Scientist: How does a nanobody grip a surface where hydrophobic side chains lie among charges that are costly to strip of water? That is the problem on this Lactococcus DUF4406 domain-containing protein.

The target is: MIKKWYLSTPMNGKTEKEIQAALQRGIDWVNNRGEEYHNPYNPANAKFVKGKVIDPKPIKMLAEAIKPMDDCTGILIIGDRKSLDLSKGCFIEHEVALEYGKDRVFLE

The starting nanobody is: QLQLQESGPGLVKPSETLSLTCTVSGGSSFSVLDYWGWIRQPPGKGLEWIGHININGRTRYNPSLENRVTISVDTSKNQFSLKLSSVTAADTAVYYCARNPTVTRYSGTVIVDYRGQGTLVTVSS

Predicted starting complex, target first:
């Protein structure tokens, strides 16, 4: 079975550069293993205030981001524990993945 | 450095309750994303996931054990615990406490990011 990783990282209050750097660490981790990933981040939908993402996503947008997780075998959770504890999006993604038996890996 | 240390009796009589405590030291404060729990390895067999709990008290248990298992957390003491009731010889195993223990649906593999050294618990008359 080919493993495929849903990339999850805190976005609210982060700059585009910080988000892309975290996602790149995850992409590199996945590529070094010869595996696949899904990146749910769409920069065209991001709203920035003072260079930082403001992420009051409607439930519909969160649902759309999570839909492709069904095709993933795991979730790759990228970030330090402090940032992760403040991220509602990462928490929801993590709990869905855990409830539905996806592999779970933390990358700090 | 994060460290996990199991403690509790190494010998339990059949029909009694196996009770273990894990003390967490080092590392960061407890995260809401982290689950803390227990795995075990019976002699000559693979790892078996028992269950886990987060700091908000949400638990998940192995369905084959769930009617006999209770996992608790006490964040004020940096401890979490296992109680397994009505034990038999089949419950003889090395028990490990762990951070983020889970069994994946796709591979059946027990995955953890940290675990203790383990403690042998023998169920015997």
């Amino acid at each position: 079975m080919i493993k495929k990783w849903y990339l999850s990282t805190p976005m609210n209050g982060k700059t585009e550069k910080e988000i892309q750097a975290a996602l790149q660490r995850g992409i590199d981790w996945v590529n070094n293993r010869g595996e696949e990933y899904h990146n749910p981040y769409n920069p065209a939908n991001a709203k920035f205030v003072k260079g930082k993402v403001i992420d009051p996503k409607p439930i519909k947008m969160l649902a759309e981001a999570i839909k492709p997780m069904d095709d993933c075998t795991g979730i790759l959770i990228i970030g330090d524990r402090k940032s992760l504890d403040l991220s509602k999006g990462c928490f929801i993604e993590h709990e869905v993945a855990l409830e539905y038996g996806k592999d779970r890996v933390f990358l700090e | 450095q994060l460290q996990l240390q199991e403690s509790g009796p190494g010998l339990v009589k059949p029909s009694e309750t196996l009770s273990l405590t894990c003390t967490v030291s080092g590392g960061s404060s407890f995260s809401v994303l982290d689950y803390w729990g227990w795995i075990r390895q019976p002699p000559g067999k693979g790892l078996e996931w028992i269950g886990h709990i987060n700091i908000n008290g949400r638990t998940r248990y192995n369905p084959s054990l769930e009617n006999r298992v209770t996992i608790s957390v006490d964040t004020s003491k940096n401890q979490f615990s296992l109680k397994l009731s009505s034990v038999t010889a089949a419950d003889t195993a090395v028990y490990y406490c762990a951070r983020n223990p889970t069994v994946t649906r796709y591979s059946g593999t027990v995955i953890v990011d940290y675990r203790g050294q383990g403690t042998l618990v023998t169920v015997s008359s």

Colleague: All structures and binding effects here are computed, not measured. Numbering is sequential along each chain, and each trial is compared with the working design, the best so far.

Scientist: Does Leu33Phe, in CDR1, gain or lose affinity?

Colleague: It gains predicted affinity and becomes the working design. The start has no reliable pose, whereas Phe33 nestles against target Leu84, Cys90, Phe91, His94 and Phe106. The larger ring probably fills this mostly hydrophobic patch better.

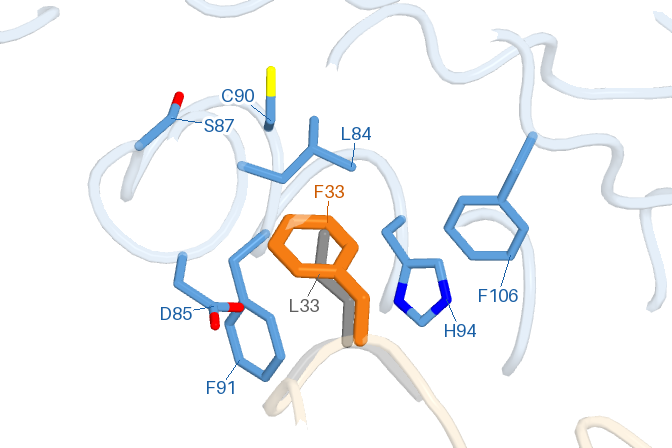
Leu33Phe near target Leu84, Phe91 and His94, with the old side chain gray, the new one orange and target residues blue. Only one of the repeated predictions is pictured each time, with dashes for its possible hydrogen bonds; the description keeps to bonds found in a majority of the models.

Scientist: Is Arg60Tyr, in CDR2, predicted to be an improvement?

Colleague: No, a step backward. Arg60 forms salt bridges with target Glu95 and Glu99 and rests on Leu98. Tyrosine may fit poorly between those acids, but the variant has no dependable pose to inspect.

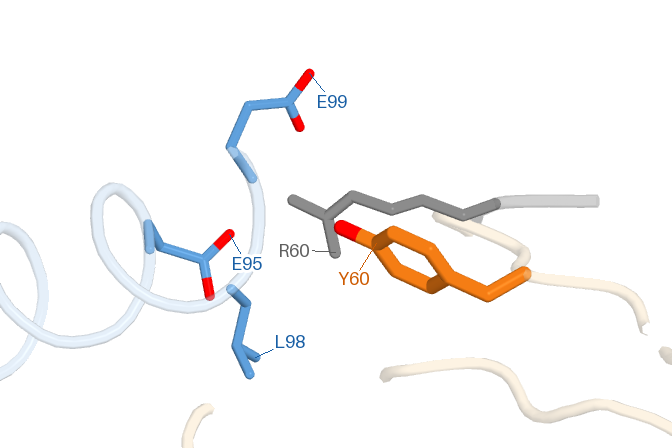
Arg60Tyr beside target Glu95, Leu98 and Glu99.

Scientist: Explain whether Phe33Tyr gains or loses affinity.

Colleague: It loses predicted affinity. The ring keeps its packing and adds hydrogen bonds to the target backbone at Leu84 and Phe91, but binder Ser31 loses packing on target Arg81, and binder Val32 its backbone bond to target Asp85. Accommodating the hydroxyl may shift the loop.

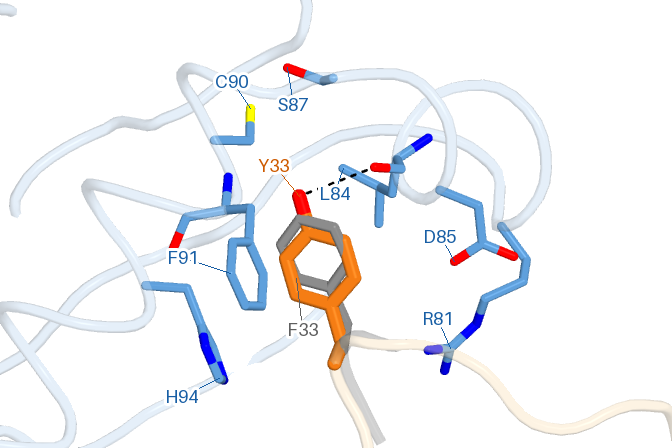
Phe33Tyr among target Leu84, Asp85 and Phe91.

Scientist: Up, down or flat: binding after Asn100Trp, in CDR3?

Colleague: Far down, in the prediction. Asn100 packs against and hydrogen-bonds to target Arg104. Tryptophan yields no convincing pose, perhaps because its bulky ring cannot reproduce that polar contact.

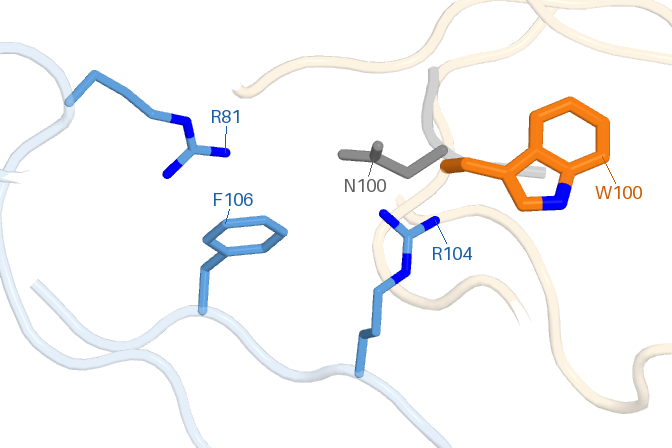
Asn100Trp laid onto the earlier design's pose, near target Arg81, Arg104 and Phe106.

Scientist: Which direction does affinity move with Asn100Ser?

Colleague: Downward, as modelled, though less steeply, and again the pose is uncertain. With both larger and smaller residues losing, asparagine's amide seems to have the reach that target Arg104 requires.

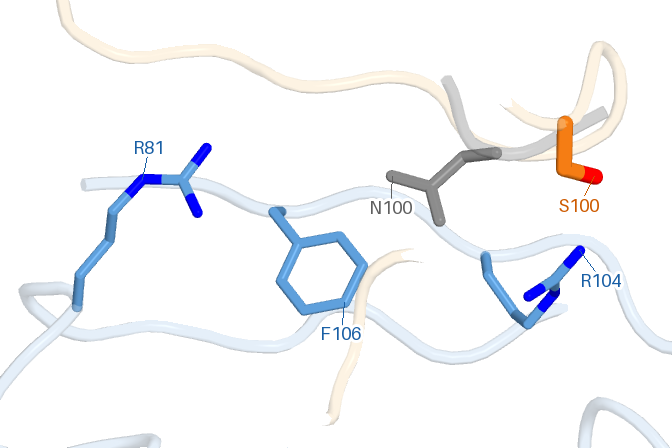
Asn100Ser near target Arg81, Arg104 and Phe106.

Scientist: By your best estimate, does Arg60His strengthen, weaken or preserve binding?

Colleague: It is predicted to roughly preserve it, so Arg60 stays. Histidine still touches target Leu98 and trades the salt bridges for a hydrogen bond to Glu99, while some packing elsewhere lapses. A compact polar residue can apparently stand in for the charge.

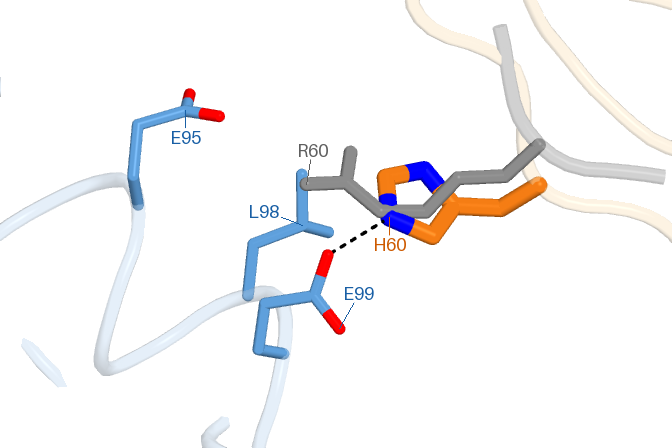
Arg60His beside target Glu95, Leu98 and Glu99.

Scientist: Tell me whether Val32Lys, in CDR1, gains or loses affinity.

Colleague: It gains computed affinity and is carried forward. Lysine keeps valine's backbone hydrogen bond to target Asp85 and contact with Phe91, and now also lies against Asp85. Opposite charges plausibly help, although no salt bridge appears.

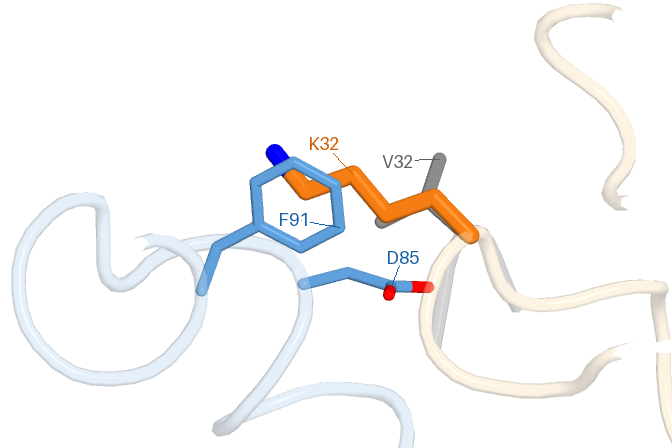
Val32Lys with target Asp85 and Phe91.

Scientist: Is Lys32Glu expected to improve on that?

Colleague: No, it is a step back. Contact with target Phe91 survives, but the backbone bond goes and a negative charge sits beside target Asp85. Repulsion would fit the order here: lysine ahead of both valine and glutamate.

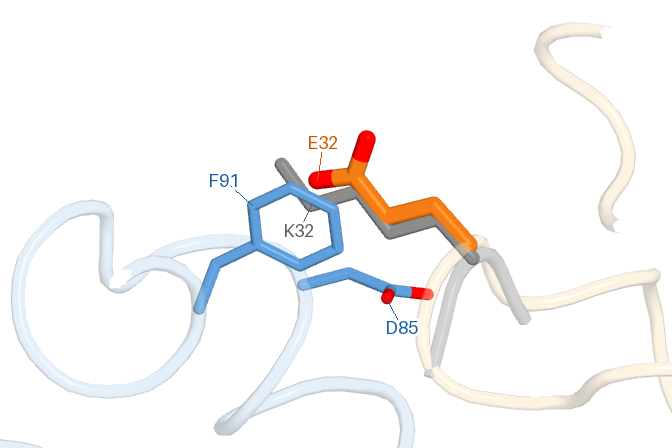
Lys32Glu with target Asp85 and Phe91.

Scientist: Does Ser31Thr, next door, gain or lose against the working design?

Colleague: It loses a great deal of predicted affinity. Ser31 touches target Arg81 and hydrogen-bonds to Asp85. Threonine merely leans on Asp85, though binder Lys32 gains a bond to that residue's backbone. The added methyl may misdirect the hydroxyl.

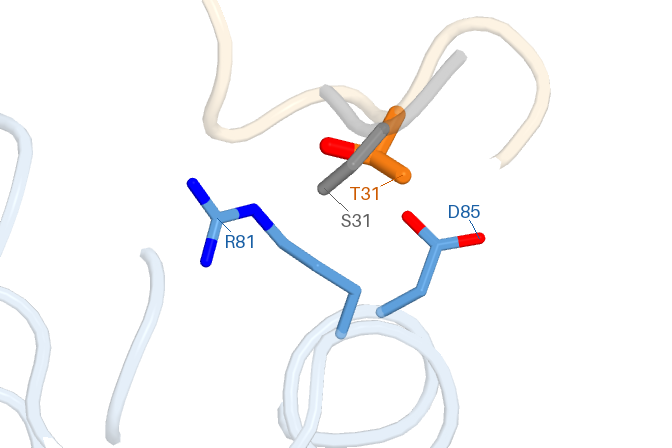
Ser31Thr beside target Arg81 and Asp85.

Scientist: Is binding up, down or flat after Phe33Asn?

Colleague: Sharply down, as computed. Asparagine hydrogen-bonds with target Leu84, Asp85 and His94, but of the ring's broad packing only the Leu84 contact remains. Polar bonds seem a poor exchange for covering this hydrophobic patch.

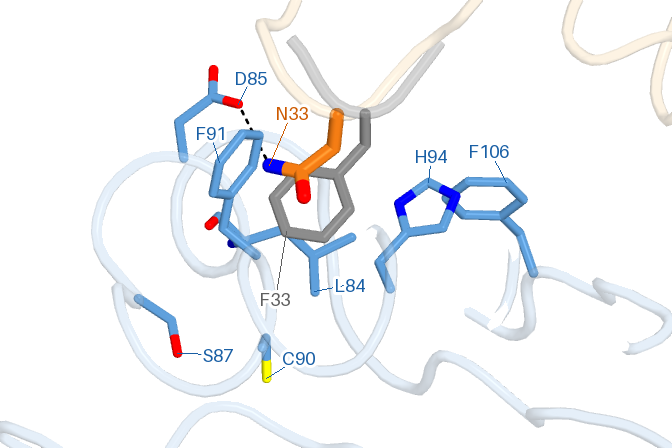
Phe33Asn among target Leu84, Phe91, His94 and Phe106.

Scientist: Which way does affinity go with Ile55Pro, in CDR2?

Colleague: Downward, by prediction. Neither residue touches the target consistently, yet binder Arg60 loses its contacts with target Glu95 and Leu98, while CDR1 gains hydrogen bonds. Proline may reshape the loop, but the contacts alone don't settle the cause.

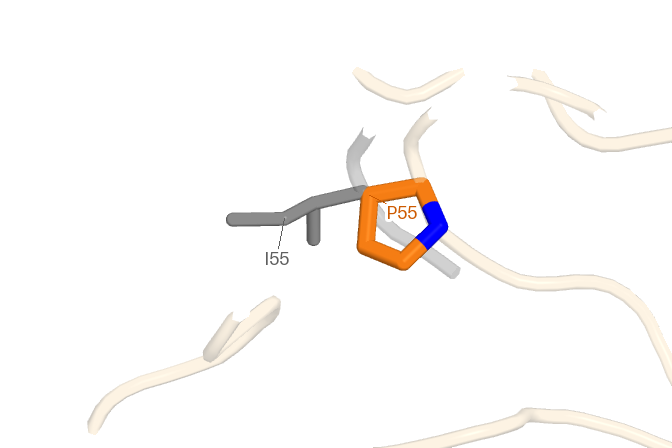
Ile55Pro, with no target residue close enough to draw.

Scientist: Would you expect Tyr106Ile, in CDR3, to strengthen, weaken or preserve binding?

Colleague: Preserve it, approximately, in the model, so Tyr106 stays. Both side chains rest against target Met1, a contact that apparently needs no aromatic ring.

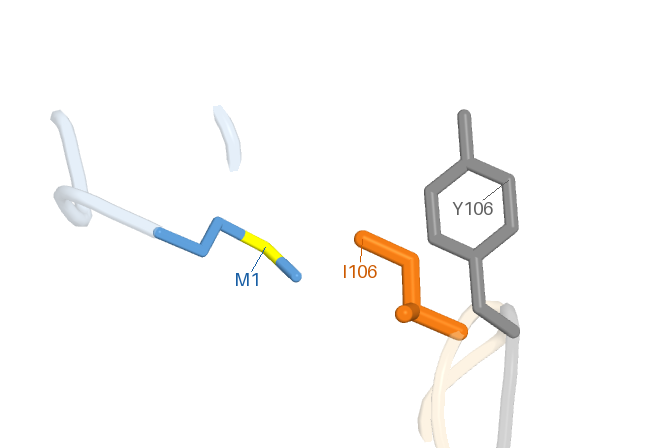
Tyr106Ile beside target Met1.

Scientist: Does Thr104Ala, also in CDR3, gain or lose affinity?

Colleague: Neither; predicted affinity is about unchanged, and threonine is retained. Either residue only grazes target Asp103, so there is probably little to lose.

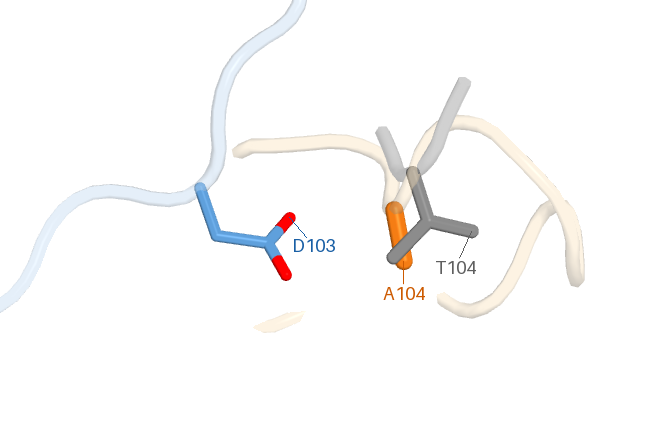
Thr104Ala near target Asp103.

Scientist: Is the neighbouring Val103Pro predicted to be an improvement?

Colleague: Yes, and it joins the working design. Valine makes no lasting contact, whereas proline settles on target Leu98. Binder Asn100 also reaches target Phe106, and binder Thr102 and Thr104 gain hydrogen bonds to target Arg104 and the Gly101 backbone, respectively. Proline's rigidity may hold CDR3 in a complementary shape.

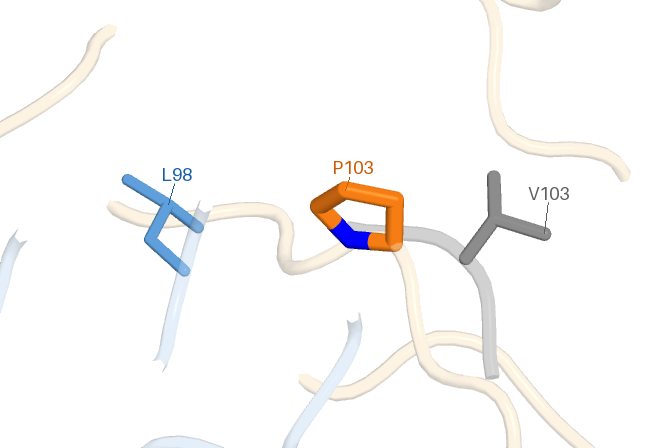
Val103Pro beside target Leu98.

Scientist: Explain whether Ser31Asp gains or loses affinity.

Colleague: It loses heavily in the prediction. Aspartate forms a salt bridge with target Arg81 but gives up serine's bond to Asp85, and binder Phe33 and Asp34 lose contacts too. An acid so near target Asp85 may unsettle CDR1.

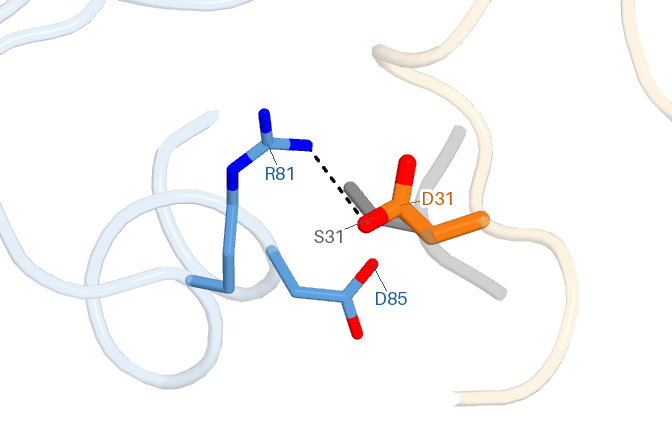
Ser31Asp beside target Arg81 and Asp85.

Scientist: Up, down or flat with Ser107Thr, in CDR3?

Colleague: Down, as modelled. Serine hydrogen-bonds to target Asp103, while threonine finds no stable partner. Binder Arg105 and Tyr106 lose their respective bonds to target Gly101 and Lys102, and that arginine approaches the lysine's like charge. Branching may displace this stretch.

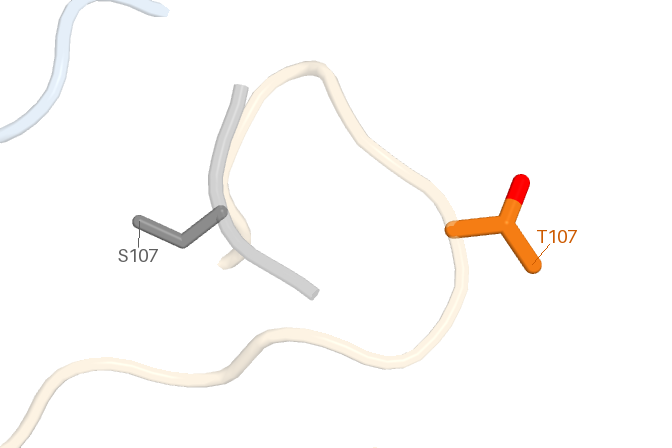
Ser107Thr, with the old binder laid onto the new pose and no target residue close enough to draw.

Scientist: Where does affinity move with Ser31Asn?

Colleague: Far downward, by prediction. Asparagine touches target Asp85 without serine's hydrogen bond or its Arg81 contact, and binder Phe33 loses target Phe106. Since neutral replacements suffer too, size and geometry probably matter beyond charge.

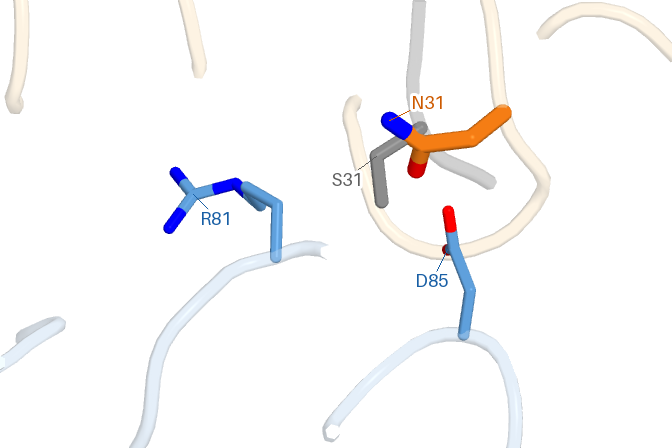
Ser31Asn beside target Arg81 and Asp85.

Scientist: Which design ranks highest overall?

Colleague: Val32Lys+Leu33Phe+Val103Pro, which is predicted to bind far better than the start and has a confidently modelled interface.

Its sequence is: QLQLQESGPGLVKPSETLSLTCTVSGGSSFSKFDYWGWIRQPPGKGLEWIGHININGRTRYNPSLENRVTISVDTSKNQFSLKLSSVTAADTAVYYCARNPTPTRYSGTVIVDYRGQGTLVTVSS

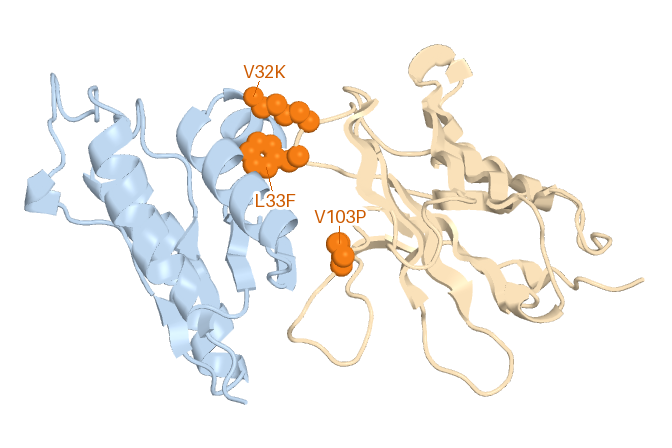
The final complex, with the target pale blue, the binder pale orange and side chains differing from the start as orange spheres.

Scientist: So what does this target want from a binder?

Colleague: In CDR1, the predictions favor phenylalanine at 33, covering the patch around target Leu84, Phe91 and Phe106. Beside it they favor a small hydrogen-bonding serine at 31 and a positive lysine at 32, both facing target Asp85. In CDR2, arginine or histidine at 60 suits target Leu98 and Glu99.

In CDR3, they favor asparagine at 100 for target Arg104, proline at 103 against target Leu98, and serine at 107 for target Asp103. Binder positions 104 and 106 look more tolerant, though their substitutions precede Pro103 and both make more contacts in the final design.

They disfavor acids at binder 31 or 32, larger residues at 31 or 107, added polarity at 33, proline at 55, tyrosine at 60, and tryptophan or serine at 100. A new hydrogen bond or salt bridge is not expected to help when it costs the fit of the surrounding loop.